# Editing an antibody against a bacterial DUF3240 domain-containing protein

Target (its residues are cited without a prefix): MKLIVVMSIEEYADHLRKLFITHKVPVYSEAPIQGFKLHQEQHEQDDWFVHRHLTIYSHLIFAFVAADKAQELLSAIENYSKENKLLNPIRAFQLAVENAV

Starting Fv (H: marks the heavy chain and L: the light, each numbered sequentially): VH: DVQLQESGPSLVKPSQTLSLTCSVTGDPSSTEQGSWIRKFPGNRLEYMGYVFLLEEPEYNPSLKSRISITRDTSKNQYYLDLNSVTTEDTATYYCANGMLYYWGQGTLVTVSA VL: DIVLTQSPATLSVTPGNSVSLSCRASQSVLFKLHWYQQKSHESPRLLIKYISILMSGIPSRFRGRGRGTRFRLSINSVETEDFGMYFCQQRNIDPYTFGGGTKLEIK

Co-folded model of the target and the binder:
């Protein structure tokens, strides 16, 4: 069993929900979140592209799924991002579940 | 910062096509989805549909046979076409982003002979 | 389609008094209920997202509550700039729908 965690900007929330439905995820949870950015680097004053890589995440969606479904979802999210040329990166992870009650 | 502005005719005859343009200025990462909403006389709001990036548009089923929403990314514009209009399509038309944080000023379109 | 029923249709209030506006959904919309204000000659403005999260710049006298099918918008100590139309909106089930609105007017 794997835990799939997906973080995105809020604007993508409804689109990610539809992606989960399309891929037959039976149960998932979602929540708005408050992301924070800690810019501590003082030497990056002229690198305007840094801000494009520092997305502040405001939506969380997660589900506990079988390992093959987890891989299917990660691949689907990656393909979705590439095919649509998303300007705000989606971060998605799968984690092993060691114990559950 | 994002600004949206509707443009198009204010008067359309019945049976014609209503065509509107939404021009967007500002950060494109906040307007990857363009939405159209209309407000009828009597203050009723209707979500008409949207287009998101390169995906197929999504439409309100009540309009699906008559509506087309498209995007031109090179001009940073969204378009609404509503075919076969009647006087019941008289409304103020708004474009907005996907989360409806940013709205255009709205344009009143009157359908009359 | 999800029907959102707002009540009352019109609410007359003297500035300084508090009010509560109701929005009822025909079926659960989970937490995906939002509130908009529209003043005369203006576009709608998002006030509260996800039941209770105030948008930036919205005064703390506005408060949203509810869950599932029953939602309320409260305004403590109404000010003259608060008069106008208030709409609830759901974004849980396509098509997205708005309530019929409550007009807040001076008594």
């Amino acid at each position: 069993m794997k835990l799939i965690v997906v973080m995105s900007i809020e604007e993508y929330a409804d689109h990610l929900r539809k992606l989960f439905i399309t891929h037959k995820v039976p149960v998932y949870s979602e929540a708005p979140i408050q992301g924070f950015k800690l810019h501590q680097e003082q030497h990056e004053q002229d690198d305007w592209f840094v801000h494009r890589h520092l997305t502040i995440y405001s939506h969380l969606i997660f589900a506990f799924v079988a390992a093959d479904k987890a891989q299917e979802l990660l691949s689907a999210i990656e393909n979705y991002s590439k095919e649509n040329k998303l300007l705000n990166p989606i971060r998605a992870f799968q984690l092993a579940v060691e114990n559950a009650v | 910062d994002v600004q949206l502005q509707e443009s198009g005719p204010s008067l359309v005859k019945p049976s014609q096509t209503l065509s509107l343009t939404c021009s967007v200025t500002g950060d494109p990462s906040s307007t990857e989805q363009g939405s159209w909403i209309r407000k009828f006389p009597g203050n009723r709001l209707e979500y008409m549909g949207y287009v998101f990036l390169l995906e197929e548009p999504e439409y309100n089923p009540s309009l699906k046979s008559r509506i087309s929403i498209t995007r031109d990314t090179s001009k940073n514009q969204y378009y609404l076409d509503l075919n076969s209009v009647t006087t019941e399509d008289t409304a103020t038309y708004y474009c907005a982003n996907g989360m409806l944080y940013y709205w255009g000023q709205g344009t009143l379109v009157t359908v009359s002979a | 389609d999800i029907v959102l029923t707002q009540s009352p249709a019109t609410l007359s209030v003297t500035p300084g008094n508090s009010v509560s506006l109701s929005c009822r959904a025909s079926q659960s919309v989970l937490f995906k209920l939002h509130w908009y204000q529209q003043k005369s000659h203006e576009s709608p403005r998002l006030l509260i997202k996800y039941i209770s999260i105030l948008m930036s710049g919205i005064p703390s006298r506005f408060r949203g509550r509810g869950r599932g099918t029953r939602f309320r918008l409260s305004i403590n100590s109404v000010e003259t700039e608060d008069f106008g139309m208030y709409f609830c909106q759901q974004r849980n089930i396509d098509p997205y729908t708005f309530g019929g609105g409550t007009k807040l007017e001076i008594k």

Every structure and outcome here reflects a computer model's view of the interface, not a laboratory measurement.

## Target Glu30 and the helical stretch from Glu10 to Lys18

What happens when H:M99N and L:K32H are made together? The mutant scores level with the parent, meaning the best design so far, and neither edit is kept. H:Met99 rests against Glu10 and Glu11, whereas asparagine only grazes Glu11. L:Lys32 forms a salt bridge with Glu30 but sits near the positive Arg17. Histidine removes that like-charge pairing and meets Glu30 through packing and a hydrogen bond.

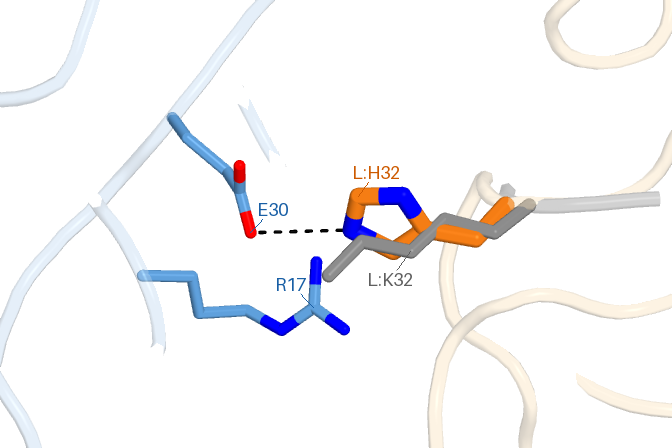
L:K32H is shown with the old side chain in gray, the new one in orange, and target Arg17 and Glu30 in blue. Each close-up shows one of several predicted models, with close polar atoms joined by dashes; the text counts only contacts that most of the models share.

What does L:K32H do alone? Predicted affinity is about the same, so the parent stays. Histidine hydrogen-bonds to both Arg17 and Glu30, and the L:Arg91 backbone also engages Arg17. These gains may be offset by losses, including the salt bridge and the packing of L:Phe31 against Pro32.

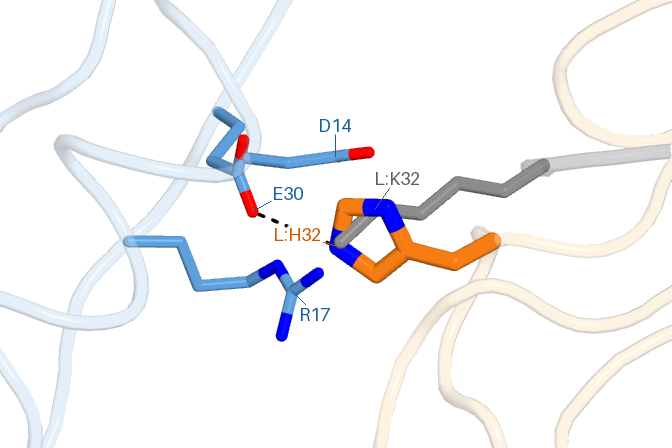
L:K32H is shown with target Asp14, Arg17 and Glu30.

How does the complex respond to H:Y50F with H:F52S? This CDR-H2 pair is predicted to destabilize it and is dropped. In the parent, H:Tyr50 lies against His15 and hydrogen-bonds to Lys18, while H:Phe52 nestles among Tyr12, His15 and Tyr80. The mutant cannot be placed reliably, so blaming the missing hydroxyl or the missing ring is only an inference.

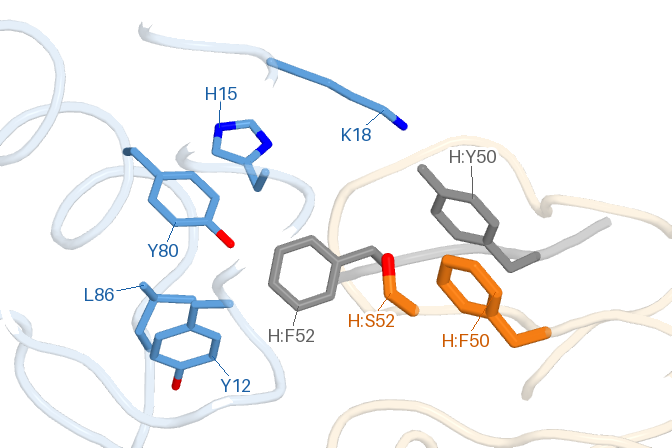
H:Y50F and H:F52S are shown with target Tyr12, His15, Lys18, Tyr80 and Leu86.

What follows from H:Q33E plus H:Y101E? Predicted affinity is lower, and both are discarded. The parent's H:Gln33 hydrogen-bonds to His15 and, through its backbone, to Glu11, while H:Tyr101 bonds to Glu10. The mutant's binding geometry is uncertain, but two new carboxylates would plausibly be repelled by this acidic patch.

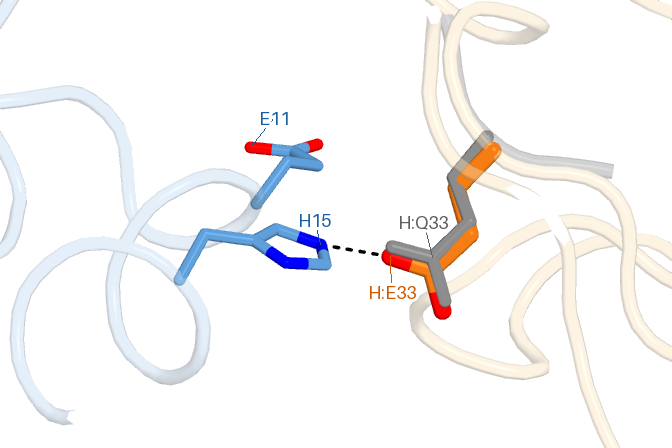
H:Q33E is shown with target Glu11 and His15.

How does H:M99N fare by itself? It scores on a par with the parent and is not adopted. Methionine's packing against Glu10 and Glu11 dwindles to slight contact, suggesting that this CDR-H3 side chain contributes little on balance.

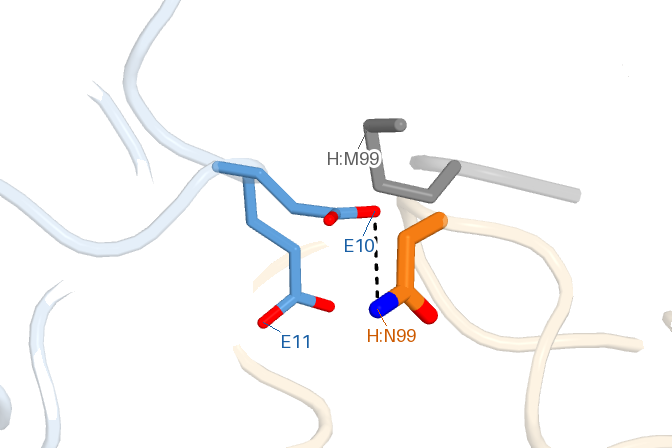
H:M99N is shown with target Glu10 and Glu11.

What about L:K32F? The mutant scores below the parent and is set aside. Phenylalanine cannot reproduce lysine's salt bridge to Glu30 or histidine's hydrogen bonds. That may be the cost, though no dependable placement of the mutant emerges to check it.

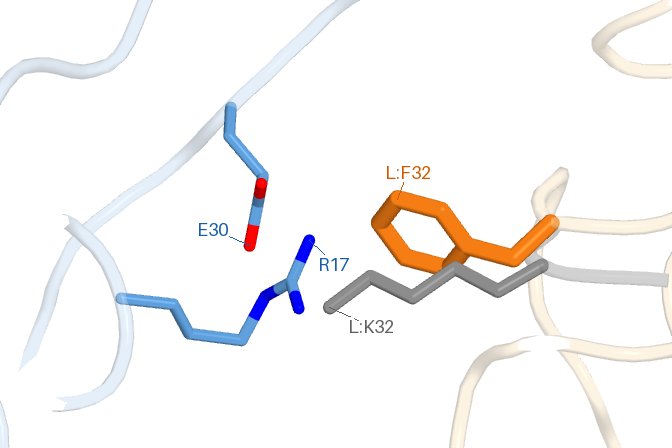
L:K32F is shown with target Arg17 and Glu30.

## CDR-H2 and the light-chain loops

What comes of combining H:L53G with L:F31M? The pair is predicted to stabilize the complex, and this mutant becomes the parent. Glycine gives up leucine's packing against Asn84 and Leu86, and methionine loses phenylalanine's hold on Glu30 and Pro32. However, H:Phe52 now reaches Leu86, and H:Leu54 settles against Asn84 and Lys85. Removing bulk may let CDR-H2 fit more closely, although neither edit is tested alone.

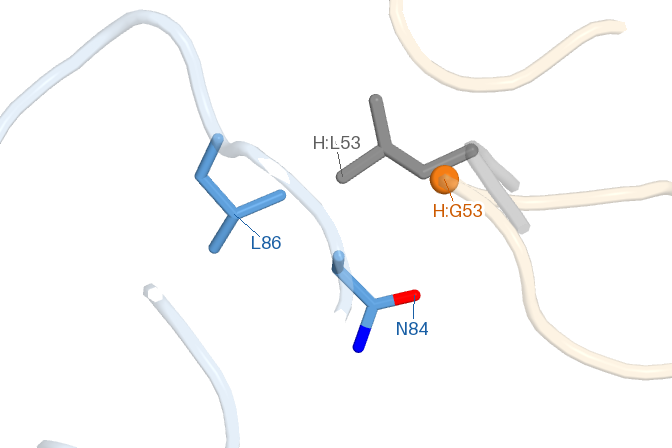
H:L53G is shown with target Asn84 and Leu86.

What is the effect of L:M55L? Predicted affinity is essentially unchanged, and methionine stays. Neither side chain at this CDR-L2 position makes lasting contact with the target.

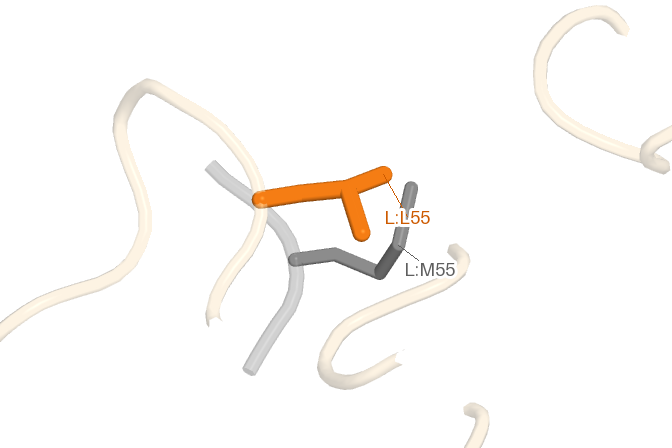
L:M55L is shown, with no target residue near enough to draw.

How does L:K32H fare in the current parent? Predicted affinity is higher, and the edit is kept. Histidine again replaces the Glu30 salt bridge and the like-charge pairing with hydrogen bonds to Glu30 and Arg17. This time L:Met31 gains packing against Glu30, and the backbones of H:Glu32 and H:Gln33 bond to Glu11. An edit's value can depend on its surroundings, here perhaps on the new methionine next door.

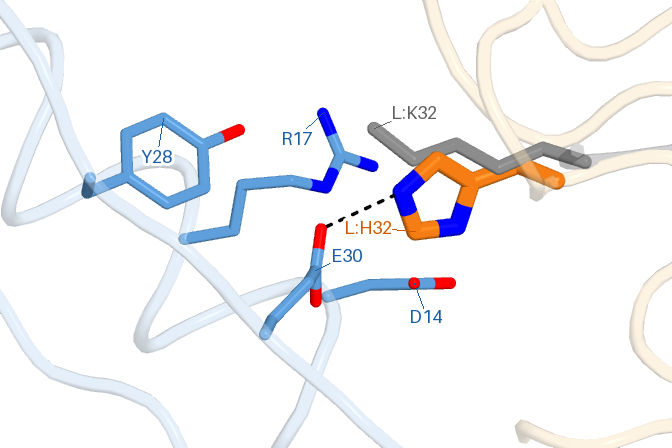
L:K32H is shown with target Asp14, Arg17, Tyr28 and Glu30.

## Around target Glu11, Tyr80 and Asn84

What do H:S30R and H:M99N do together? The mutant scores above the parent and replaces it. Where serine only brushes Glu11, H:Arg30 forms a salt bridge. Packing at H:99 shifts from Glu10 to Glu11, while both backbone bonds to Glu11 and the L:Tyr50 bond to Glu10 disappear. Arginine is a plausible contributor, since H:M99N is neutral in the starting design, but this parent could respond differently.

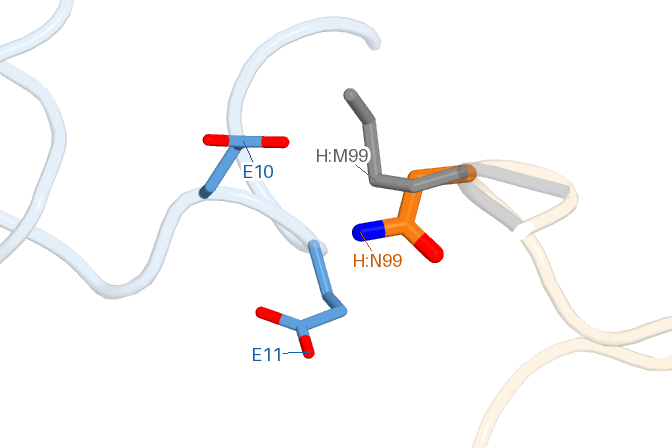
H:M99N is shown with target Glu10 and Glu11.

Where does E55D on the heavy chain (H:E55D), paired with L:H32F, lead? Predicted affinity falls, so the parent stands. Aspartate keeps glutamate's contacts with Tyr80 and Asn84 and adds a hydrogen bond to Asn84. Phenylalanine lies against Arg17 and Glu30 without hydrogen-bonding to either, and the L:Arg91 backbone releases Arg17. Together with L:K32F, this suggests a need for polarity at L:32, without clearing H:E55D.

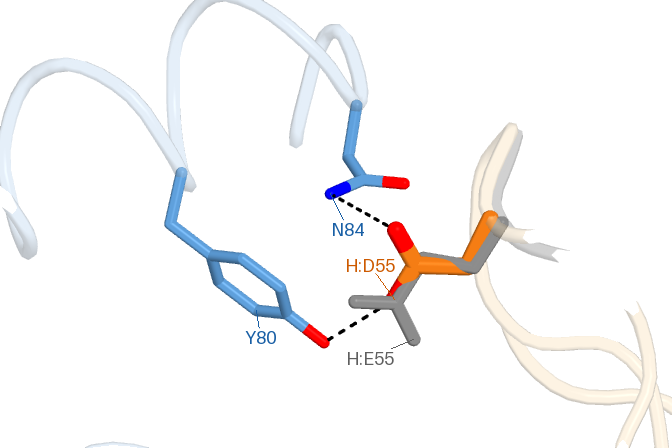
H:E55D is shown with target Tyr80 and Asn84.

How do H:F52M and H:E55R affect the complex? They are predicted to destabilize it greatly, and neither is kept. Methionine touches Tyr80 and Asn84 but abandons Tyr12, His15 and Leu86. Arginine gains a salt bridge to Glu83 while giving up Tyr80. Hydrogen bonds from H:Tyr50 to Lys18 and from the H:Leu54 backbone to Asn84 also vanish, apparently more than one new charge pair can repay.

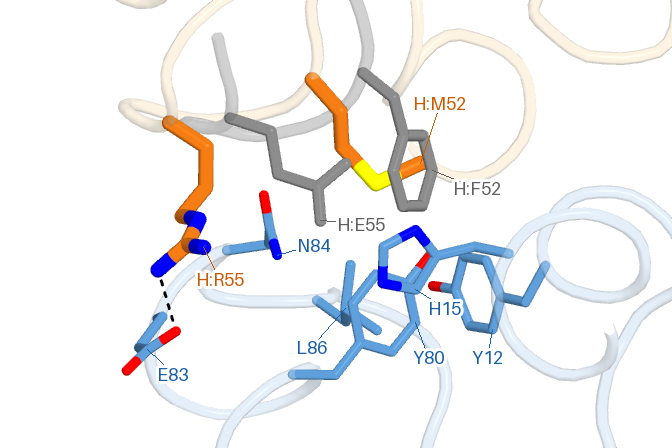
H:F52M and H:E55R are shown with target Tyr12, His15, Tyr80, Glu83, Asn84 and Leu86.

What results from H:G53A with L:N92D? Predicted affinity rises, and both edits carry forward. Alanine's methyl group rests on Asn84, which glycine scarcely reaches. In CDR-L3, L:Asp92 retains the backbone bond to Arg17, and its negative charge may suit that neighbor, although no salt bridge appears. L:His32 also gains packing against Glu30. Either edit could be responsible.

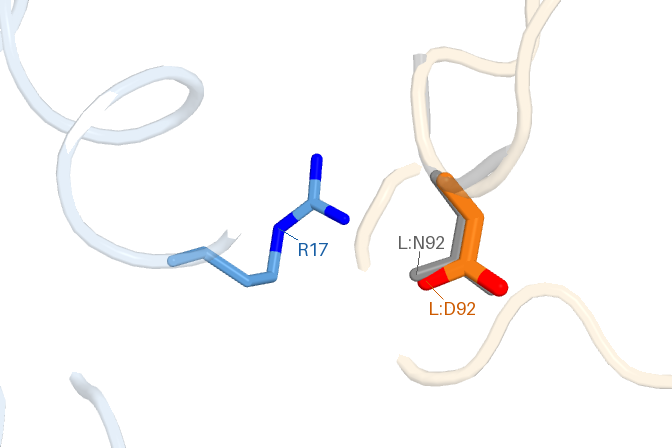
L:N92D is shown with target Arg17.

## CDR-H1 and the two CDR2 loops

What does H:E32N change? The mutant scores below the parent, so glutamate stays. H:Glu32 lies against Tyr12 and Leu87 and hydrogen-bonds to Tyr12, Asn88 and the Leu87 backbone. The shorter asparagine merely skims Tyr12 and Leu86, and H:Ser29 loses its own contacts with Leu87 and Asn88. Glutamate's reach and carboxylate seem to fasten CDR-H1 to this target loop.

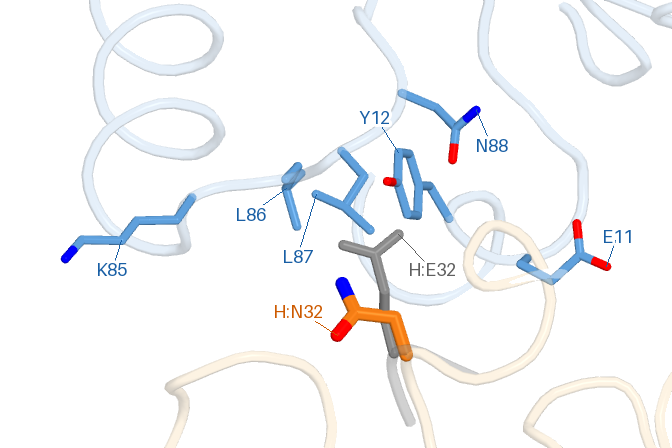
H:E32N is shown with target Glu11, Tyr12 and Lys85 through Asn88.

What happens with L:I53V? Predicted affinity holds steady, and the edit is not retained. Valine, one carbon smaller, loses most of isoleucine's contact with Pro32, which suggests that this contact is a minor one.

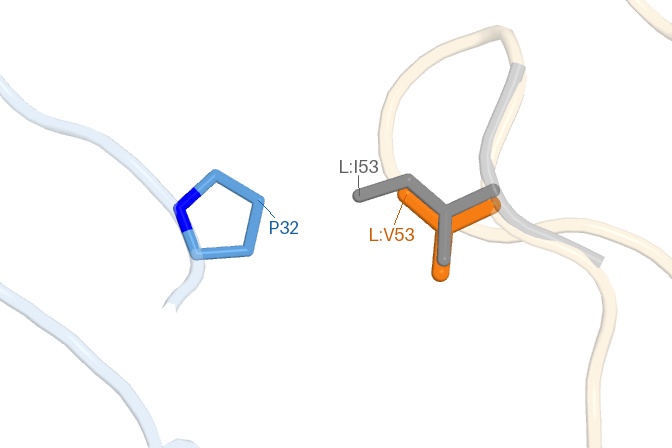
L:I53V is shown with target Pro32.

How does H:Q33R fare alongside H:F52M? Predicted affinity is far lower, and the pair is rejected. Arginine makes a backbone bond to Glu11 but lacks glutamine's bond to His15. Methionine keeps Tyr12, Tyr80 and Leu86 yet also loses His15, and H:Tyr50 lets go of both His15 and Lys18. Stripping His15 of these partners may explain the large drop.

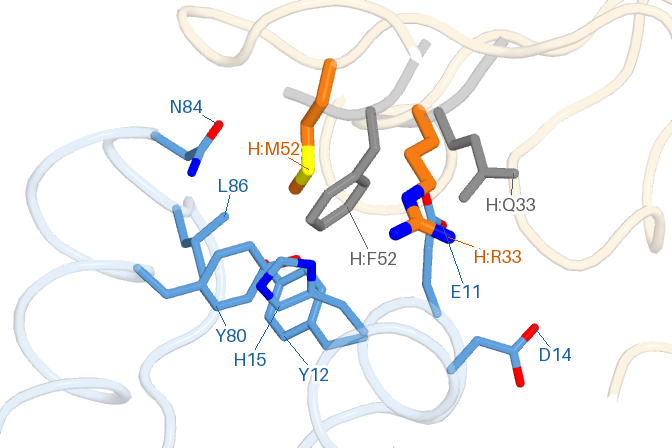
H:Q33R and H:F52M are shown with target residues including Glu11, Tyr12, His15, Tyr80 and Leu86.

What do H:Y50Q and H:A53R do in combination? The mutant scores far below the parent, which remains in place. Glutamine hardly reaches His15 and loses tyrosine's bond to Lys18. Arginine lies along Asn84 and Leu86 and bonds to the backbones of Asn84 and Lys85, so added contacts do not guarantee a gain. The lost tyrosine, the bulk at H:53, or both could be at fault.

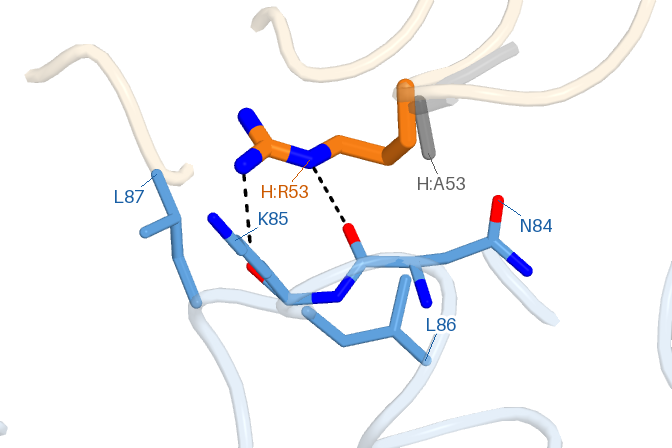
H:A53R is shown with target Asn84, Lys85, Leu86 and Leu87.

## The whole interface

The best design carries H:S30R, H:L53A (by way of glycine), H:M99N, L:F31M, L:K32H and L:N92D. It scores far above the starting design, and its interface is modelled with confidence.

Final Fv: VH: DVQLQESGPSLVKPSQTLSLTCSVTGDPSRTEQGSWIRKFPGNRLEYMGYVFALEEPEYNPSLKSRISITRDTSKNQYYLDLNSVTTEDTATYYCANGNLYYWGQGTLVTVSA VL: DIVLTQSPATLSVTPGNSVSLSCRASQSVLMHLHWYQQKSHESPRLLIKYISILMSGIPSRFRGRGRGTRFRLSINSVETEDFGMYFCQQRDIDPYTFGGGTKLEIK

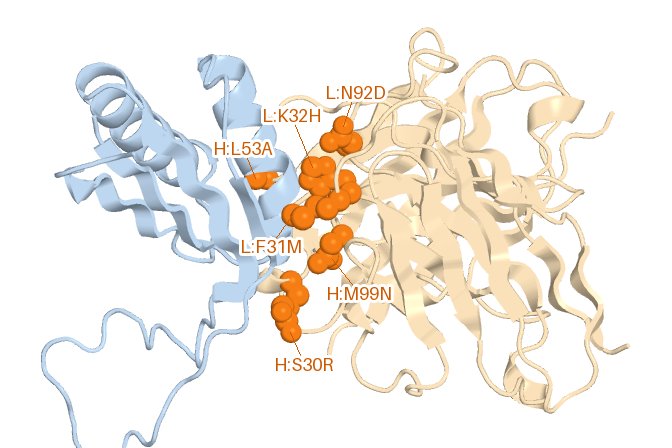
The final complex is shown with the target in pale blue, the binder in pale orange, and side chains that differ from the start as orange spheres.

The predictions favor an aromatic center, with H:Phe52 among Tyr12, His15, Tyr80 and Leu86, and H:Tyr50 spanning His15 and Lys18. Around it they favor hydrogen-bonding side chains: H:Glu32 for Tyr12 and the Leu87–Asn88 loop, H:Gln33 for His15, H:Glu55 for Tyr80, H:Tyr101 for Glu10, and L:His32 between Arg17 and Glu30. Of these positions, only H:32 and L:32 are tested by single edits.

A small residue appears to suit H:53. Complementary charges complete the modelled interface, pairing L:Lys49 with Glu10, L:Arg91 with Asp14 and L:Asp94 with Lys18. The H:Arg30 bridge to Glu11 is less certain, as it is not among the final contacts. H:99, L:53 and L:55 tolerate the edits tried.

The predictions argue against phenylalanine at L:32 and asparagine at H:32. From paired edits, they also discourage removing the rings at H:50 and H:52, adding acids near Glu10 and Glu11, and placing arginine at H:33, H:53 or H:55.